A glutamate projects from a helix of the target, a glyoxalase-like domain-containing protein from Virgisporangium. The site around it includes a tryptophan on the same helix, a largely hydrophobic strand and the chain's C-terminal tail. Our binder is a nanobody. Every structure and binding effect described here is computed rather than measured.

Target sequence: MDEIGEWVVIAEARRPSDARSDALNWFTEAGFTLNPQPGRAGFGVEGVDDEQIRVDALFNGTWWRVSLRRDAMP

Starting nanobody: QVQLQESGGGLVQPGGSLRLSCAASGSNLDTLMAGWYRQTPGNQRELVATILTSGGTNYADSLKGRFTISRENAENTVYLQMNSLKPEDTAIYYCKYAVLNPGNRLQSYWGQGTQVTVSS

Numbering is sequential along each chain and follows no antibody scheme. At the start, that glutamate, Glu29, meets the binder's Met33, Tyr37, Thr50, Asn58 and Lys96, while CDR3 runs along the target's strand. This design is our first running best, and mutations carry forward only when a step improves on the running best.

## Step 1: L52G

Problem: Consider L52G for the binder. Is it worth making?

Solution: Probably not; binding is predicted to fall. Leu52 in CDR2 rests against the target's Ala30 and Pro74, and with glycine no reliable binding arrangement emerges. Removing the whole side chain may both cost packing and loosen the loop.

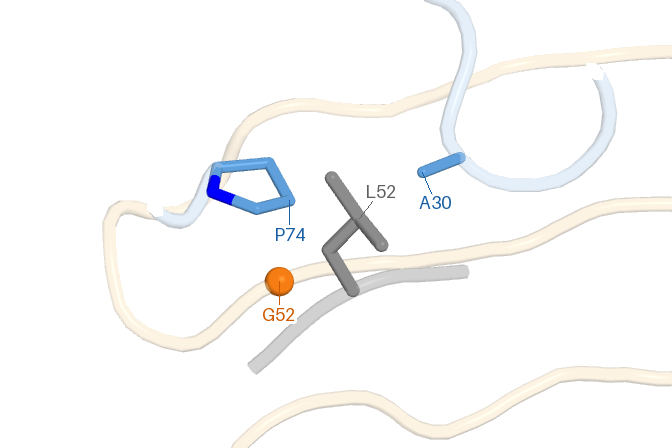
L52G beside target Ala30 and Pro74, with the old side chain gray, the new residue orange and target residues blue. Only one of the repeated predictions is pictured each time, with dashes for its possible hydrogen bonds; the text counts only contacts that most of the models share.

## Step 2: T50R+R105K+L106F

Problem: Would T50R+R105K+L106F hurt the binder's grip on the target?

Solution: Yes, predicted binding weakens greatly. Binder Thr50 hydrogen-bonds to the backbone of target Glu29, Arg105 forms a salt bridge with target Glu12, and Leu106 nestles among target Val8, Ile10 and Trp26. The variant cannot be placed convincingly. Crowding at 50 or 106 is plausible, but the effects cannot be separated.

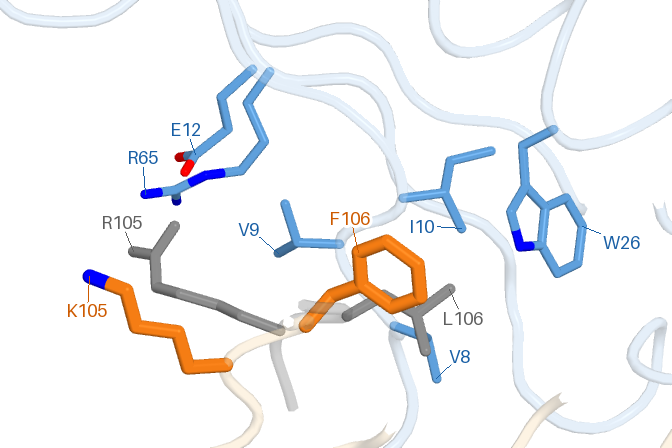
L106F and R105K overlaid on the earlier pose, near target Val8, Ile10, Glu12 and Trp26.

## Step 3: G56I

Problem: Does G56I gain or lose affinity compared with the running best?

Solution: Neither; predicted affinity is about the same. Gly56 in CDR2 has no steady partner, and isoleucine only grazes the target's Pro74, apparently too little to matter. Glycine stays.

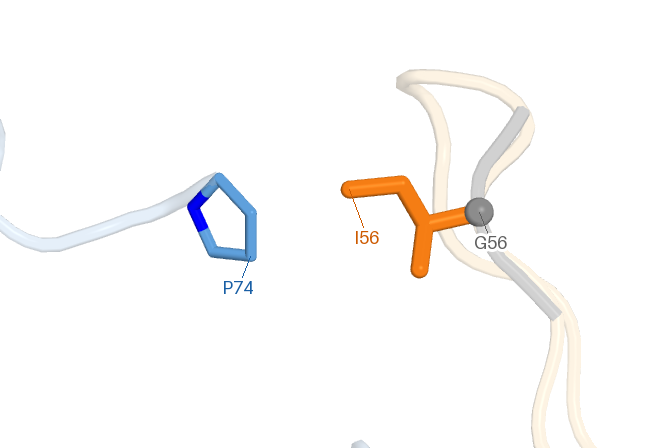
G56I beside target Pro74.

## Step 4: L32I+L52A

Problem: Could you tell me whether L32I+L52A loses or gains affinity?

Solution: Neither gain nor loss is expected, so the pair is set aside. In CDR1, Ile32 only brushes target Met73, where leucine packs, while Ala52 keeps target Pro74 but gives up Ala30. Position 52 thus appears able to manage with a small side chain.

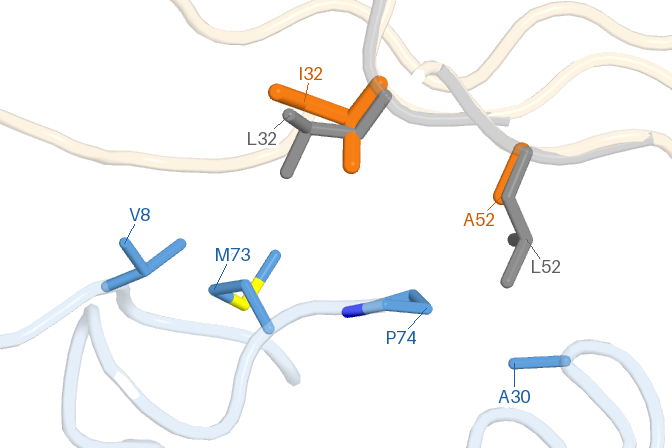
L32I and L52A with target Ala30, Met73 and Pro74.

## Step 5: L52M+S54K+K96Y

Problem: Is L52M+S54K+K96Y predicted to improve on the running best?

Solution: No, it is computed to be roughly equal and is not kept. Binder Met52 adds contacts with target Phe32 and Met73, and Lys54 reaches the backbone of target Asp71. Tyr96 exchanges a salt bridge to target Glu29 for a hydrogen bond to Trp26. Elsewhere, binder Asp30 pairs with target Arg70, while binder Tyr37 and Thr50 lose their hydrogen bonds to Glu29. Gains and losses seem to cancel.

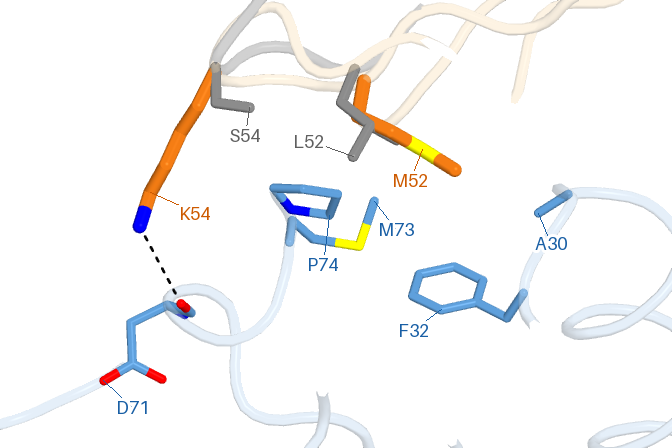
L52M and S54K near target Phe32, Asp71, Met73 and Pro74, with the old binder overlaid on the new pose.

## Step 6: L52I+S54N+N58D

Problem: Now take L52I+S54N+N58D, all in CDR2. Worth it?

Solution: Probably not; binding is predicted to fall sharply. In the running best, Leu52 and Ser54 meet target Pro74, and Asn58 hydrogen-bonds to the backbone of target Thr28 and Glu29. The variant has no dependable pose. Aspartate cannot donate hydrogen bonds as asparagine does and brings negative charge near Glu29, though the other mutations may contribute.

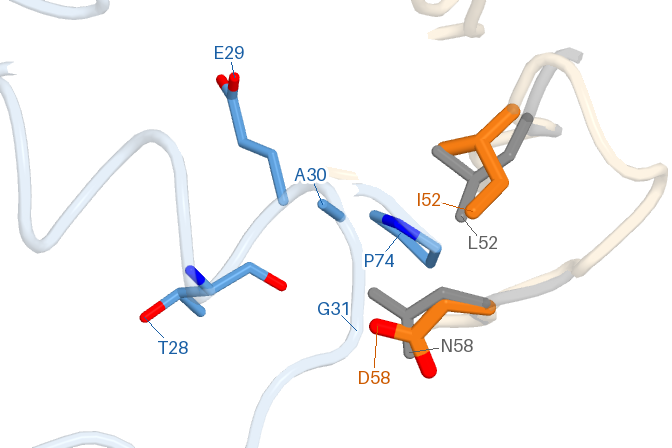
N58D and L52I overlaid on the earlier pose, near target Thr28, Glu29 and Pro74.

## Step 7: T50S+L100W+N104L

Problem: Would T50S+L100W+N104L hurt the binder's grip?

Solution: Yes, modelled binding is far weaker, and the complex becomes uncertain. Binder Asn104 hydrogen-bonds to target Arg70 and the backbone of Gly5 and Trp7, which a leucine side chain cannot do. Yet the binder also changes at Thr50, against target Glu29, and Leu100, against target Val8, so the cause remains open.

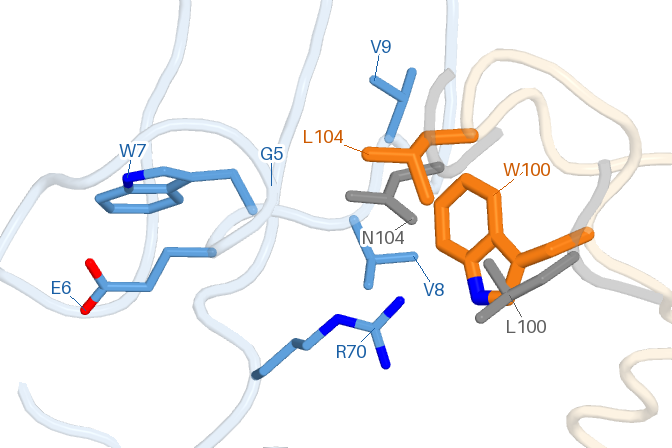
N104L and L100W overlaid on the earlier pose, near target Gly5, Trp7, Val8 and Arg70.

## Step 8: L100W

Problem: Does L100W alone gain or lose affinity?

Solution: It loses a great deal of predicted affinity. Leu100 in CDR3 lies against target Val8, and with tryptophan no credible pose appears. The indole ring is probably too bulky here, and it could by itself account for the previous result.

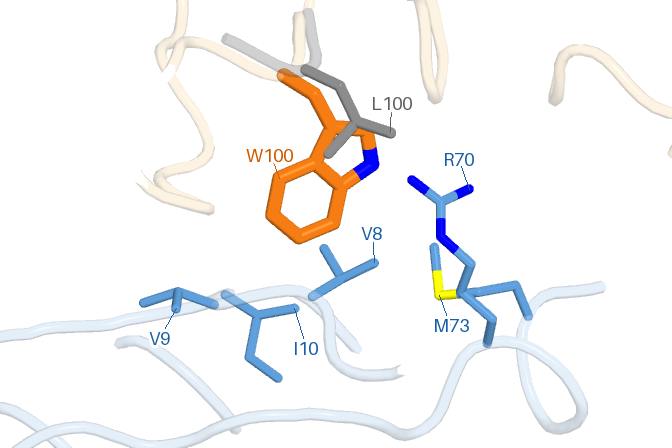
L100W overlaid on the earlier pose, near target Val8, Arg70 and Met73.

## Step 9: T50F

Problem: Can anyone tell me whether T50F loses or gains affinity?

Solution: It is predicted to lose heavily. Thr50 in CDR2 sits against target Glu29 and hydrogen-bonds to its backbone, whereas the variant has no trustworthy placement. Phenylalanine lacks the hydroxyl and likely needs more room than the helix leaves.

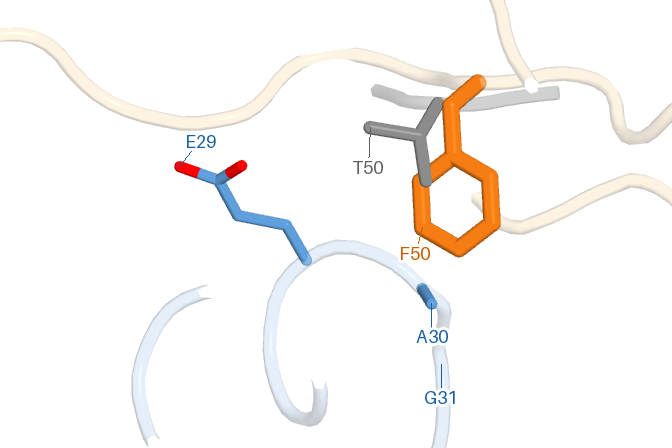
T50F beside target Glu29, Ala30 and Gly31.

## Step 10: M33F+N101Q

Problem: Would you expect M33F+N101Q to improve on the running best?

Solution: No, the prediction is a step backward. Met33 in CDR1 touches target Glu29 and Ala30, while Asn101 in CDR3 has no lasting target contact. The variant's pose is unresolved, so contacts cannot tell us which mutation is responsible.

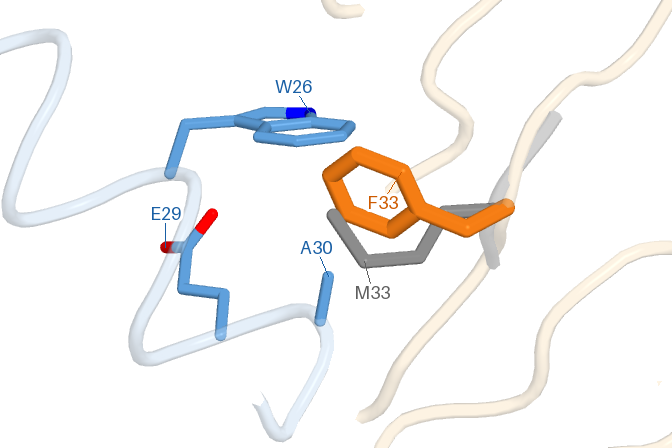
M33F overlaid on the earlier pose, near target Trp26, Glu29 and Ala30.

## Step 11: N104S+L106T

Problem: How about N104S+L106T in CDR3? Is it worthwhile?

Solution: Probably not; binding is predicted to fall. Binder Asn104 hydrogen-bonds along the target's strand, and Leu106 covers target Val8, Ile10 and Trp26. No firm pose is found for the variant. A small, polar threonine may suit that greasy patch poorly, although this pair does not isolate it.

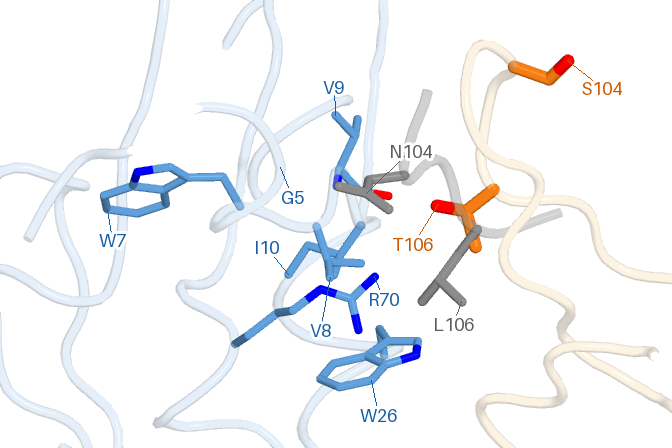
L106T and N104S overlaid on the earlier pose, near target Gly5, Val8, Ile10 and Trp26.

## Step 12: M33F+L52A+S54N

Problem: Would M33F+L52A+S54N hurt the binder's grip?

Solution: No, it is predicted to improve it, and this becomes the running best. Binder Phe33 keeps target Glu29 and Ala30 and also reaches Trp26. Ala52 only skims target Ala30 and Pro74, and Asn54 leans on Pro74 in place of serine's hydrogen bond. CDR3 gives up some contact with target Val9.

Aromatic packing on Trp26 is an attractive explanation, but each of these mutations has already appeared in a variant that brings no gain. The combination seems to matter, perhaps because the smaller Ala52 makes room for the ring.

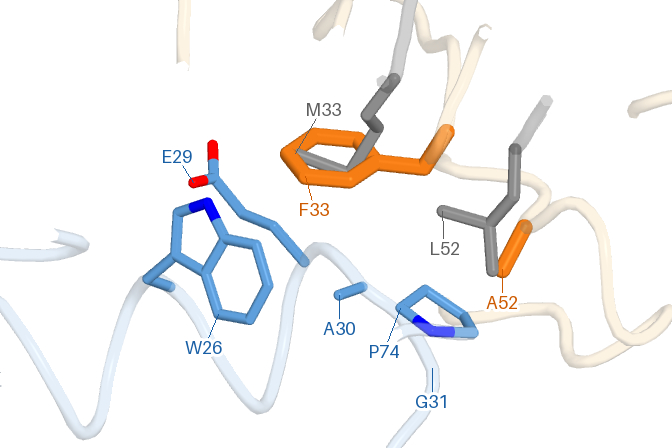
M33F and L52A with target Trp26, Glu29, Ala30 and Pro74.

## Step 13: L32I

Problem: Does L32I gain or lose affinity compared with the running best?

Solution: It gains predicted affinity and is carried forward. Binder Leu32 meets only target Met73, whereas Ile32 spans Trp26, Met73 and Pro74, bridging helix and tail. It makes no such bridge in step 4, so its branched shape probably pays off only with suitable neighbours.

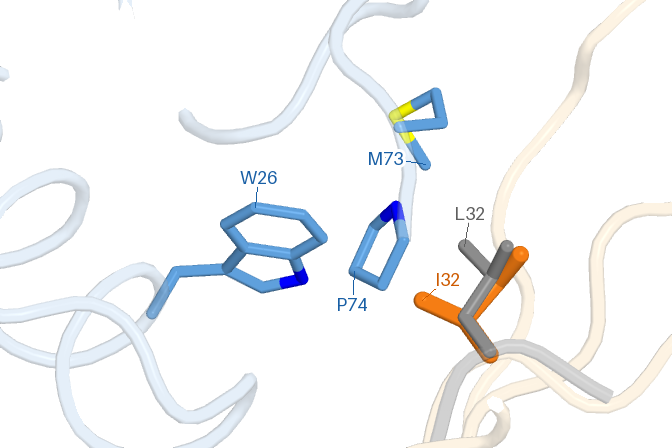
L32I with target Trp26, Met73 and Pro74.

## Step 14: F33S

Problem: Could you say whether F33S loses or gains affinity?

Solution: A large loss is predicted. Binder Phe33 covers target Trp26, Glu29 and Ala30, and with serine the binder finds no clear position. A short polar side chain presumably leaves this helix face uncovered.

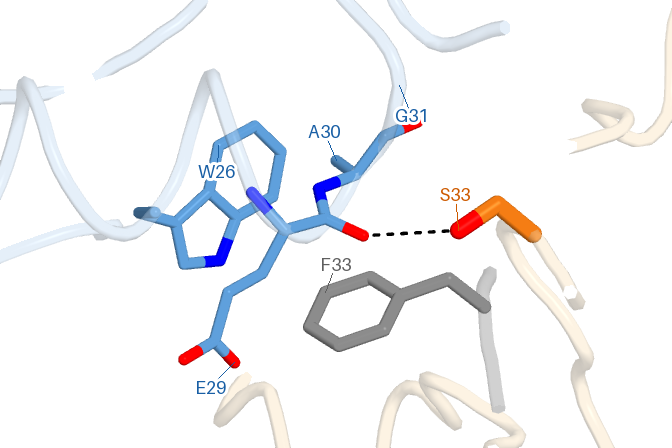
F33S beside target Trp26, Glu29 and Ala30.

## Step 15: I32L+V99I

Problem: Is I32L+V99I predicted to be an improvement?

Solution: No, it is computed to be far worse, with no reliable pose. Restoring leucine presumably forfeits Ile32's reach to target Trp26 and Pro74. But Leu32 is tolerated in step 12, whose design differs from this one only at 99, which implicates V99I. Binder Val99 has no steady target contact, so the effect may act through CDR3's shape.

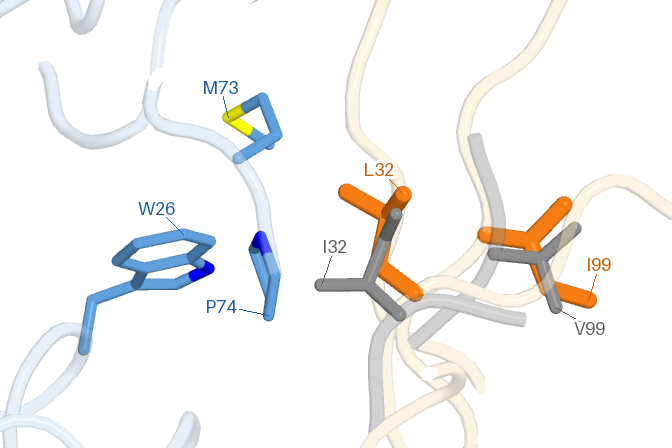
I32L and V99I with target Trp26, Met73 and Pro74.

## Step 16: N58L+L100F

Problem: Suppose we make N58L+L100F. Worth it?

Solution: Probably not; a steep fall in binding is predicted. Binder Asn58 now only grazes target Thr28, and Leu100 still rests on target Val8. The variant cannot be confidently positioned. Another ring at 100 recalls L100W and suggests crowding, though N58L may share the blame.

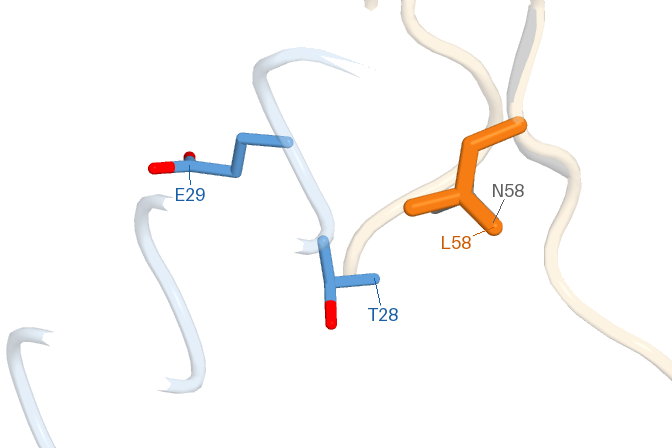
N58L overlaid on the earlier pose, near target Thr28 and Glu29.

## Step 17: I32Y+A52F

Problem: Would I32Y+A52F hurt the binder's grip?

Solution: Yes, binding is expected to weaken. Both rings find new partners: Tyr32 reaches target Leu68, Arg70 and Ala72, and Phe52 reaches target Phe32 and Met73. But the binder shifts. Its Thr50 leaves target Glu29, Tyr37 switches to that glutamate's backbone, and framework Arg45 forms a salt bridge with it. The added contacts apparently do not repay the disturbed fit.

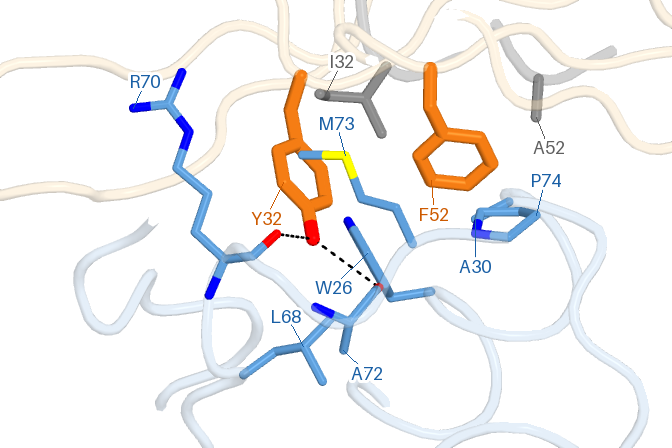
I32Y and A52F with target Trp26, Leu68, Arg70, Met73 and Pro74.

## Step 18: G56I+N104S

Problem: Does G56I+N104S gain or lose affinity compared with the running best?

Solution: It gains predicted affinity, and both mutations are kept. Binder Ile56 now lies against target Gly31, a contact absent in step 3. Ser104 retains the hydrogen bond to target Gly5's backbone and packs there instead of on Val8. Binder Ala52 settles onto target Ala30 and Leu100 reaches target Met73, while target Glu29 loses its hydrogen bond from Thr50 and its salt bridge with Lys96. Neither mutation can claim the gain alone.

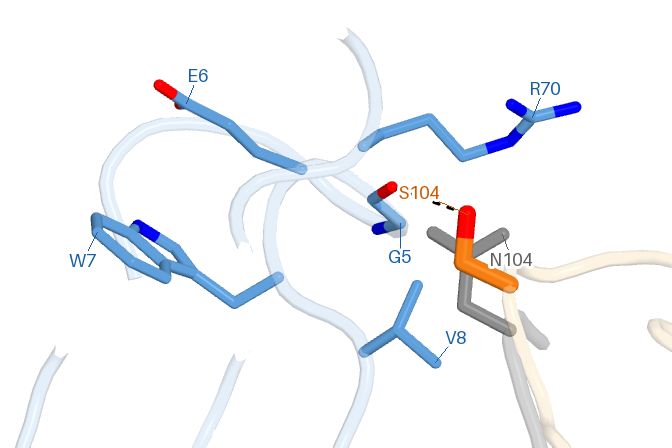
N104S with target Gly5, Trp7, Val8 and Arg70.

## What the target wants

The design from step 18 is the best overall, carrying L32I+M33F+L52A+S54N+G56I+N104S. It is predicted to bind far better than the start, with moderate confidence in its interface.

Final nanobody: QVQLQESGGGLVQPGGSLRLSCAASGSNLDTIFAGWYRQTPGNQRELVATIATNGITNYADSLKGRFTISRENAENTVYLQMNSLKPEDTAIYYCKYAVLNPGSRLQSYWGQGTQVTVSS

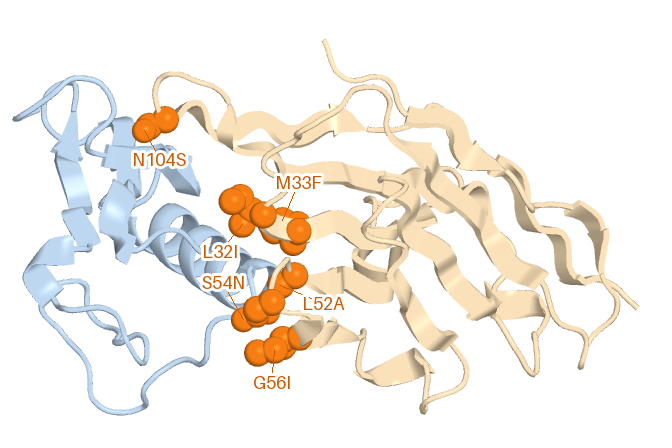
The final complex, with the target pale blue, the binder pale orange and the side chains that differ from the start as orange spheres.

The predictions favor hydrophobic cover around target Trp26, supplied by the binder's branched Ile32, aromatic Phe33 and aliphatic Leu106, with Leu100 against target Val8 and Met73. At target Glu29, the favored design has a compact Thr50 and a hydrogen bond from Tyr37, while the salt bridge appears dispensable. In CDR2, small Ala52, polar Asn54 and Asn58, and hydrophobic Ile56 together fit the target from Thr28 to Gly31. In CDR3, a small hydrogen-bonding residue at 104 suits the backbone of target Gly5.

The predictions disfavor rings at binder positions 50 and 100, serine at 33, glycine at 52, paired aromatics at 32 and 52, and probably isoleucine at 99. Above all, they favor choosing neighbouring side chains together, since a mutation that brings nothing in one setting can belong to a better design in another.